A binder at this site on the GTP-dependent dephospho-CoA kinase from Methanosarcinales has to cover a hydrophobic surface bordered by charged side chains while satisfying exposed backbone hydrogen-bonding groups. All structures and binding outcomes described here were computed, and none was measured in an assay.

Target sequence: MAALKSVIDSSEPAKIIAVGDITTCNLIESGILPDICIVDHLTCRAAVSDEVVRRIRHPAFTEISVDNPAGSITLELVTRMADAMQSGGHTRIFVRGEEDLAVMPAVVLAPPSSIVIYGQPSSGCVLISVTPEKKREIQKLLNQMEYTSDDDTLWRMLNED

Starting minibinder, 80 residues: QPARFIVSDEEFELVERLASRIGTEDARLLALIFRLAYRALKRRQRGEEPPPPENALRPSERTYRFAYRALMREIEAAEQ

Predicted structure:
């Protein structure tokens, strides 16, 4: 975390998006309040401790909740993330379901120069710098996925600037 | 049948370890997508996946194959 904090402080990112409870908690403990955090109160498929939940409940966050079933990126999640990107405040999105795939819309929706931070079991926290090139790479991955509706709203949100 | 091209649990773990050793942003992101697609297809194979949400994206067999091939290319390039 100390090395990550140093990188964040020196880069002055447009937005900081944290995906995952432990990632969010670690940032807050390091004195970094993300603009958006996306949490489900689970880690490695087990509930996080009450102490972690309390630390994530930083008073500056406006909390909203969404349904996002496992293995999904729902229109509801993407819509709330897009709204949060345009906010001047700090938003905590509580996910009923699984939040891991939110890393992809986080990169696509974030302003250029933003940072997306997420956790991996074997690697700790991973930082993605949001650039136009990275957005295009993620869009290629998203376009390999299956849309569950003929309504193109979700596609447009993820593919149009 | 999606099960035919899904690697064994042992191969999946090997690929995860190899991707972790590379440590580049691209390899780590591909490993994340590969893992999430793998888990989604395994749930589907076991009949444990909930009905698809009305308006969503879900990993498909194409997602898995794209991520797997891209990740293997990163691993091969790193071994040069």
């Amino acid at each position: 975390m100390a090395a990550l904090k140093s990188v964040i402080d020196s880069s002055e990112p447009a937005k900081i998006i944290a995906v995952g409870d432990i990632t969010t908690c670690n940032l807050i403990e390091s004195g970094i309040l993300p603009d958006i955090c996306i949490v489900d109160h689970l880690t490695c498929r087990a509930a996080v401790s009450d102490e972690v939940v309390r630390r994530i409940r930083h008073p500056a966050f406006t909390e909203i909740s969404v349904d996002n079933p496992a293995g999904s990126i729902t229109l509801e999640l993407v819509t709330r993330m897009a709204d949060a990107m345009q906010s001047g405040g700090h938003t905590r999105i509580f996910v009923r379901g699984e939040e891991d795939l939110a890393v992809m819309p986080a990169v696509v929706l974030a302003p250029p120069s933003s940072i997306v931070i997420y956790g991996q079991p074997s690697s700790g926290c991973v930082l993605i710098s949001v650039t136009p090139e990275k957005k295009r790479e993620i869009q290629k991955l998203l376009n390999q996925m299956e849309y569950t509706s003929d309504d193109d709203t979700l596609w447009r949100m993820l593919n149009e600037d | 049948q999606p099960a035919r091209f899904i690697v064994s649990d042992e191969e999946f773990e090997l690929v995860e370890r190899l991707a972790s050793r590379i440590g580049t942003e691209d390899a780590r992101l591909l490993a994340l997508i590969f893992r999430l697609a793998y888990r989604a297809l395994k749930r589907r194979q076991r009949g444990e996946e909930p009905p698809p949400p009305e308006n969503a994206l879900r990993p498909s067999e194409r997602t898995y194959r794209f991520a797997y091939r891209a990740l293997m290319r990163e691993i091969e390039a790193a071994e040069q």

In the starting model, the binder's second helix laid L29, L32, I33 and L36 against the target. A short strand, residues 56–58, paired with the backbone of target I73, E146 and T148, and the third helix began beside target Q144. Each candidate was made from and compared with the reference, the best design up to that point. Changes always refer to binder residues.

## Candidate 1: strand and flanking helices

In the presence of L29→M + L57→Y + R58→F + R62→Y, predicted binding appeared diminished. Y57 reached further than leucine, adding target L142, L154, L158 and a hydrogen bond to N159. F58 added packing on target S72 and E146, Y62 hydrogen-bonded to Q144, and M29 stayed on I138. Binder P52, A56 and P59 each lost a contact, but no single cause could be assigned.

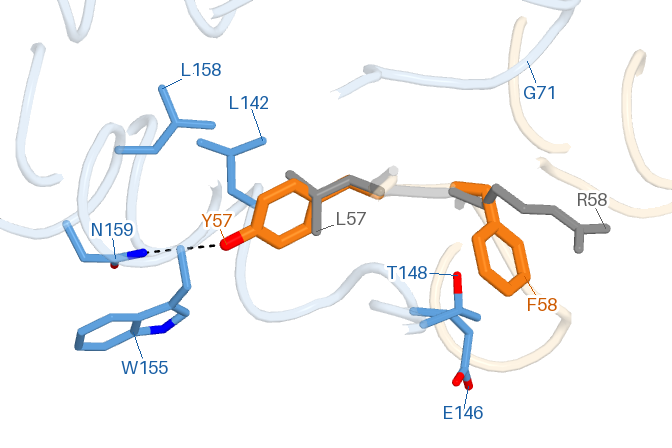
L57→Y and R58→F near target L142, E146, L158 and N159, with old side chains gray, new ones orange and target residues blue. Each close-up shows one of several predicted models, with close polar atoms joined by dashes; some don't hold up in repeat predictions, and the text doesn't count them.

## Candidate 2: second helix, position 25

Modelling E25→R suggested unchanged binding. The side chain moved from target I128 to L127. Tolerance of a charge reversal implied that the acid contributed little here.

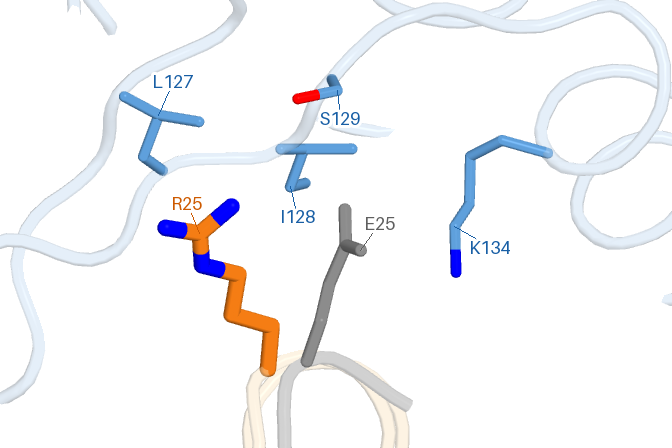
E25→R beside target L127, I128 and K134.

## Candidate 3: third helix, position 62

R62→Q was predicted to be binding-neutral. Arginine had only grazed target N143 and Q144, and glutamine grazed Q144, so the positive charge seemed dispensable.

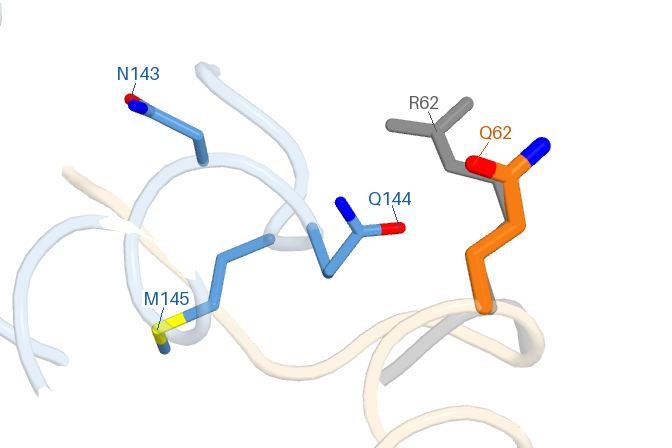
R62→Q beside target N143, Q144 and M145.

## Candidate 4: third helix, position 63

T63→P was judged a heavy loser for predicted binding, and the complex could not be modelled with confidence. Threonine had hydrogen-bonded to the backbone of target Q144 and packed against Q144 and M145. Proline has neither a hydroxyl nor a backbone NH, and its ring may also have distorted this end of the helix.

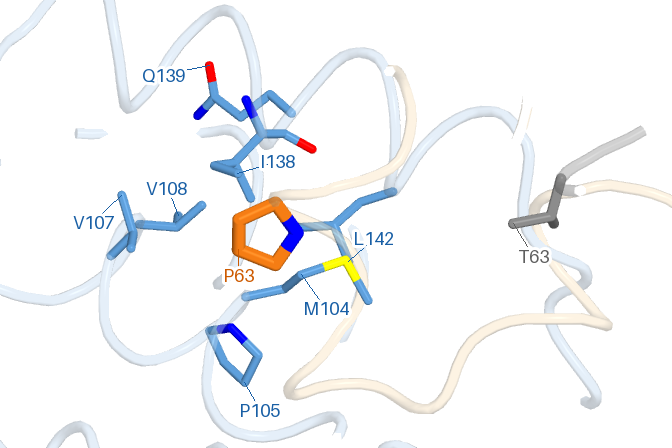
T63→P laid onto the reference pose, with target M104, I138 and L142.

## Candidate 5: second helix, position 31

With A31→N, modelled binding appeared unaffected. Neither residue made lasting contact with the target, which probably explains why a larger, polar side chain was tolerated.

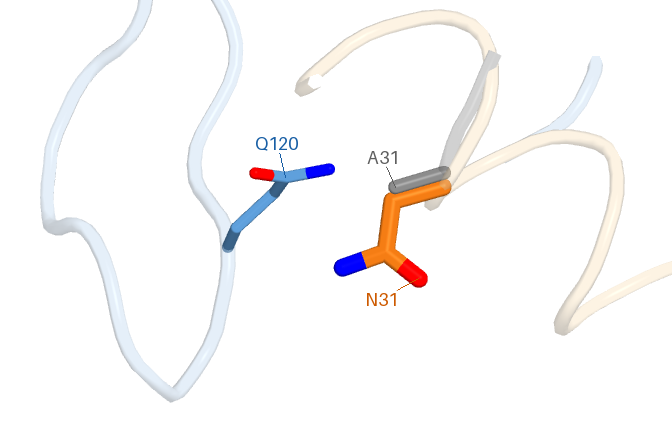
A31→N with target Q120.

## Candidate 6: second helix, position 43

The calculation for R43→K indicated essentially unchanged binding. Arginine had brushed target A70, G71 and E98, whereas lysine kept the charge but found no steady partner. Those marginal contacts apparently mattered little.

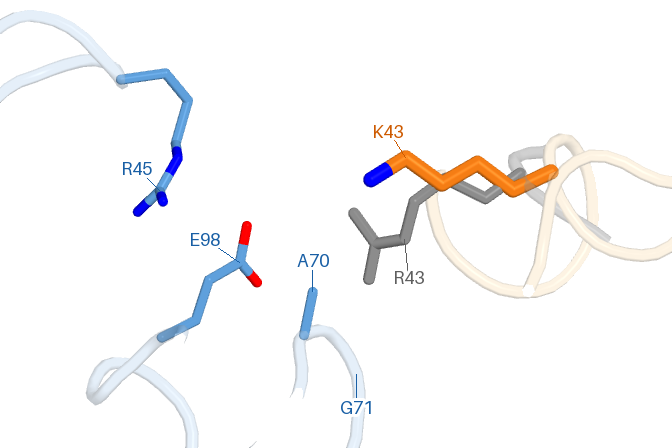
R43→K near target R45, A70, G71 and E98.

## Candidate 7: polar and charged positions

E25→L + R43→I + N55→K + R62→K was a predicted loss for binding. K55 kept its backbone pairing with target L75 and added a salt bridge to D151, while K62 packed on Q144. L25 gave up target I128, and I43 made no steady contact. The new ion pair did not rescue the set, and the contacts left the loss largely unexplained.

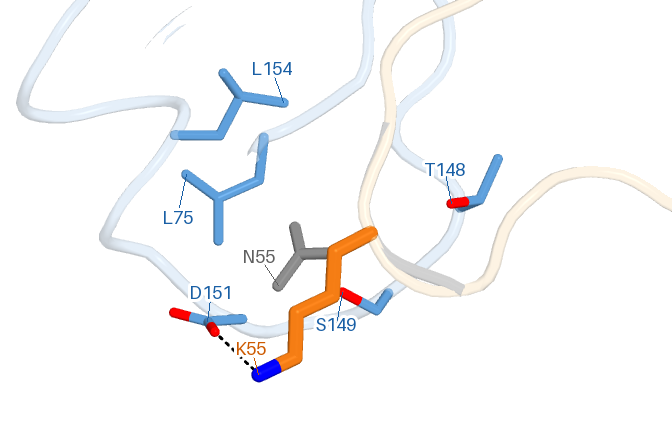
N55→K beside target L75, S149 and D151.

## Candidate 8: in and around the strand

P53→Y + A56→I + S60→W + T63→S was a major loser for computed binding, with no reliable placement on the target. In the reference, P53 and A56 had packed on target T74 and hydrogen-bonded to T148, while S60 and T63 bonded to the Q144 backbone. Three bulkier side chains may have crowded this closely fitted segment, although the changes could not be separated.

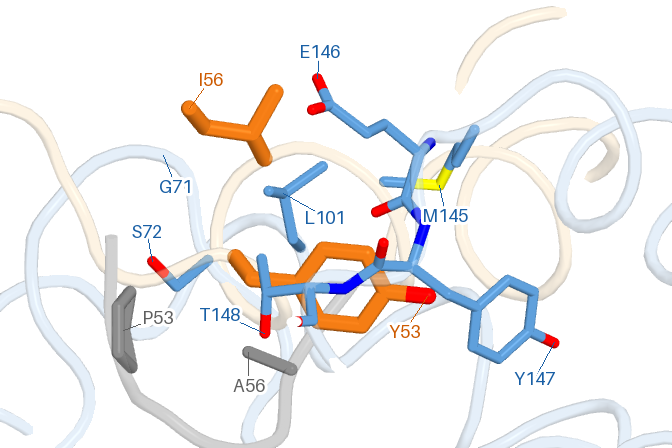
A56→I and P53→Y laid onto the reference pose, with target S72, E146, Y147 and T148.

## Candidate 9: first helix and strand region

With S20→T + N55→L + R58→H + S60→Y, predicted binding appeared weaker. T20 added a hydrogen bond to target S123, L55 added packing on D151, and H58 bonded to the G71 backbone. Y60 exchanged serine's bond to target Q144 for packing on E146, and binder T63 stopped packing on Q144. Disturbance around Q144 was a possible cause, but was not isolated.

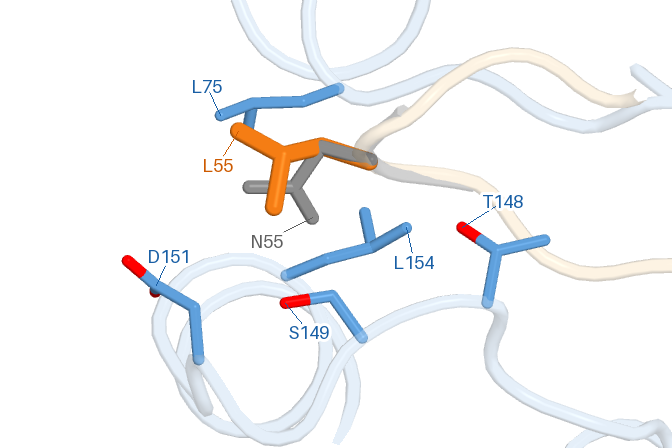
N55→L beside target L75, S149 and D151.

## Candidate 10: second helix, position 29

Modelling L29→I suggested no real change in binding. The side chain shifted from target I138 to I128 and K134, apparently trading one patch of packing for a comparable one.

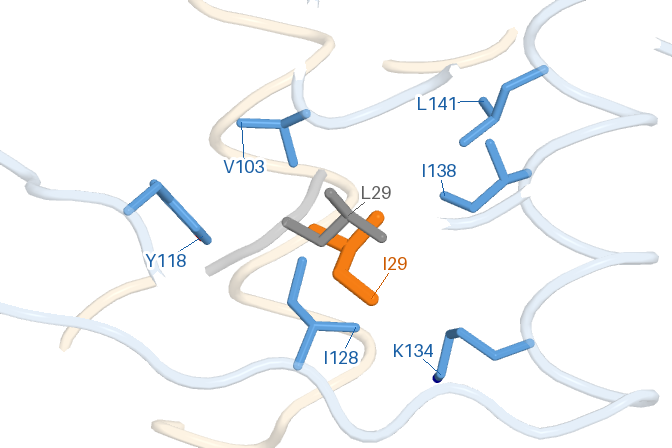
L29→I among target I128, K134 and I138.

## Candidate 11: strand, position 57

L57→F was a predicted gain for binding and became the reference. Phenylalanine kept the backbone pairing with target I73 and the packing on I73, M145 and Y147, and also reached L142, L154, W155 and L158. The larger ring probably filled a hydrophobic pocket that leucine had left partly empty. Tyrosine had entered the same pocket in candidate 1, where either its hydroxyl or the accompanying changes could have offset the benefit.

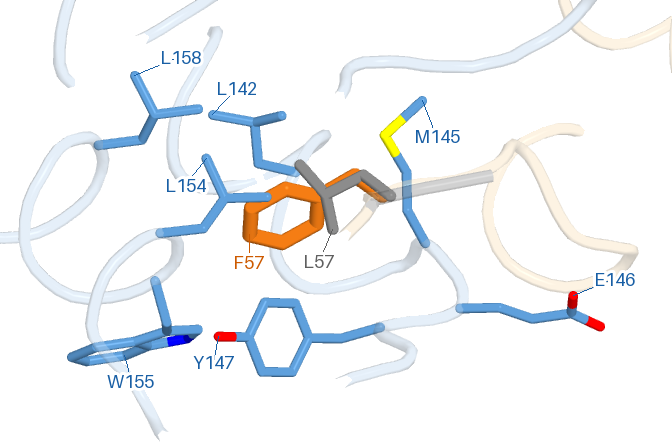
L57→F among target L142, M145, Y147, L154, W155 and L158.

## Candidate 12: two helices and a loop

D26→N + R28→K + P59→L + F66→Y was judged a winner for predicted binding and was carried forward alongside F57. L59 kept proline's packing on target L101 and M145 and added a backbone hydrogen bond with G71, plausibly because leucine supplies the NH that proline lacks. N26 gave up a salt bridge to target K134 but also removed a like charge near E137. K28 kept target V126 and added S123 and a backbone hydrogen bond to Q120, while Y66 kept L141 and Q144 but left K140. The gain could be credited only to the set.

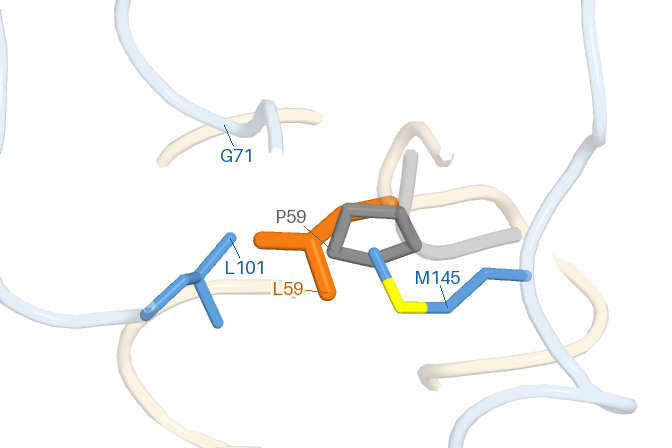
P59→L beside target G71, L101 and M145.

## Candidate 13: second helix and loop

In the presence of E25→L + L29→I + L59→Q + S60→F, modelled binding appeared reduced. L25 lost the salt bridge that E25 made with target K134 in this reference, and I29 lost a backbone hydrogen bond to Y118. Q59 preserved leucine's contacts but put a polar amide against target L101 and M145. F60 swapped the bond to target Q144 for packing on E146. Any of these could have contributed.

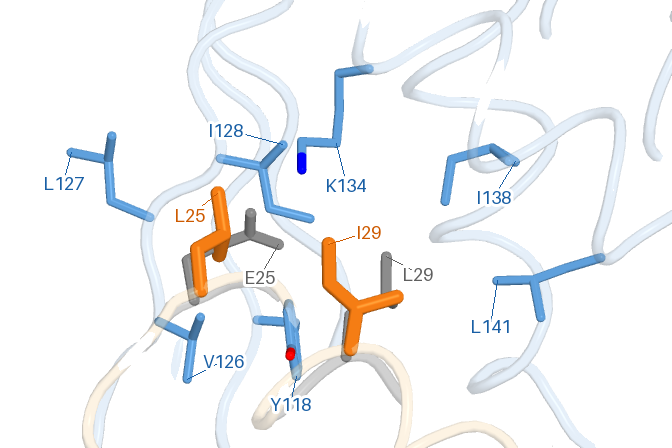
L29→I and E25→L near target Y118, I128 and K134.

## Candidate 14: third helix, position 66

The calculation for Y66→R suggested poorer binding. Arginine still packed on target Q144 but lost L141, as did binder I33. An aromatic ring, whether phenylalanine or tyrosine, probably covered this leucine better than a flexible, charged chain could.

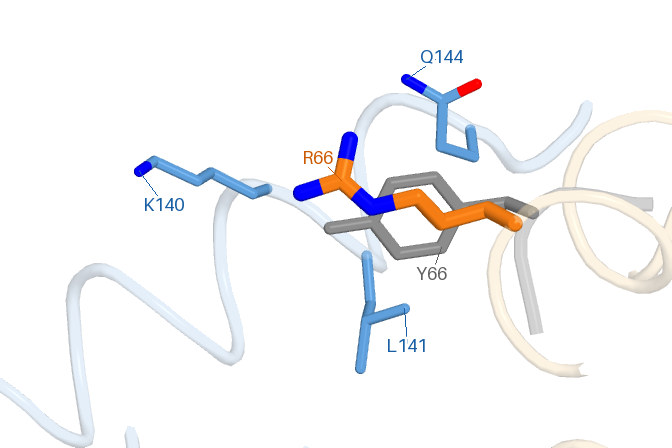
Y66→R beside target K140, L141 and Q144.

## Candidate 15: second helix, loop and strand

K28→D + L36→I + P53→S + R58→Q was a computed loss for binding. S53 kept the backbone hydrogen bond to target T148 but lost proline's packing on P69 and T74. Q58 replaced a salt bridge to target E146 with a hydrogen bond to S72. D28 added hydrogen bonds to target Y118 and S123, and I36 stayed on D100 and L101. The lost packing and ion pair may have outweighed the new polar contacts.

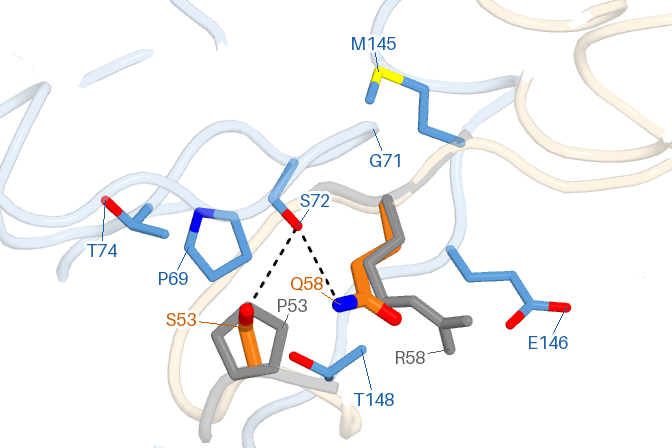
R58→Q and P53→S near target P69, S72, T74 and E146.

## Candidate 16: loops and second helix

V7→L + N26→S + E48→T + S60→N was judged neutral for predicted binding. Positions 7 and 48 had no steady target contact before or after. S26 gained a hydrogen bond to target E137, while N60 lost the one to Q144. These effects were either small or cancelled.

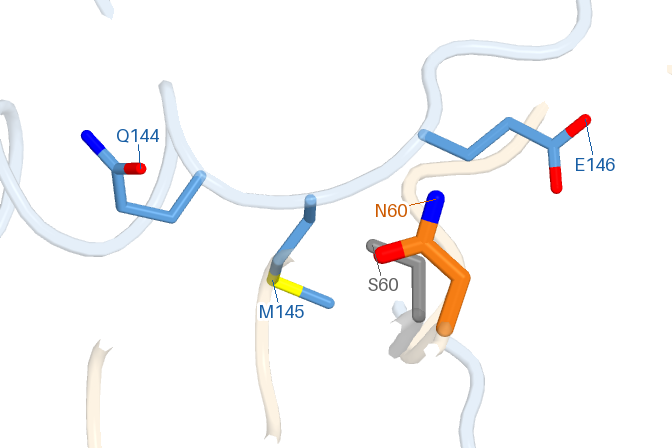
S60→N beside target Q144, M145 and E146.

## Final design and site preferences

Candidate 12 was the best design overall, differing from the start by D26→N + R28→K + L57→F + P59→L + F66→Y. Its interface was modelled with confidence, and its predicted binding was far better than that of the starting design.

Final sequence: QPARFIVSDEEFELVERLASRIGTENAKLLALIFRLAYRALKRRQRGEEPPPPENAFRLSERTYRYAYRALMREIEAAEQ

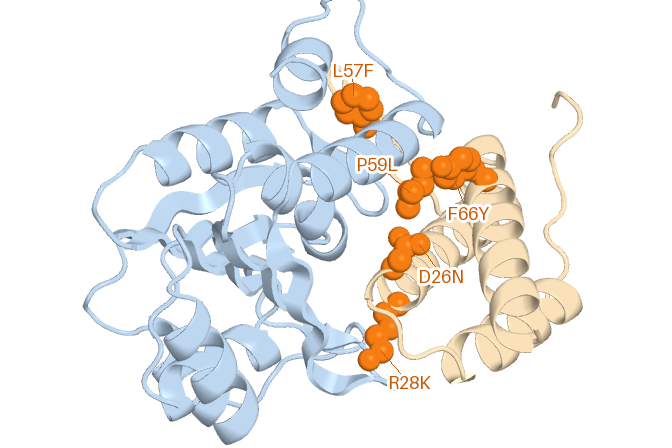
The final complex, with the target pale blue, the binder pale orange and side chains that differ from the start as orange spheres.

The predictions favored a binder that paired its backbone, through residues 55–59, with target G71, I73, L75, E146 and T148. The clearest side-chain preferences were phenylalanine at binder position 57, in the pocket lined by target L142, M145, Y147, L154, W155 and L158, and an aromatic ring at 66 over target L141. Binder T63 anchored the third helix at target Q144, and aliphatic residues at 29, 32, 33 and 36 carried the second helix's packing. Leucine at 59, a neutral residue at 26 and lysine at 28 were favored as part of a set. Binder positions 25, 31, 43 and 62 tolerated the single changes tried.

The predictions argued against proline at binder position 63 and arginine at 66. Aromatic residues at 60 and replacements of P53, N55 or R58 appeared only in poorer combinations, so they remained suspect without being individually implicated. Overall, the models favored filling the hydrophobic pocket and preserving the backbone pairing, while extra polar contacts at the rim did not reliably help.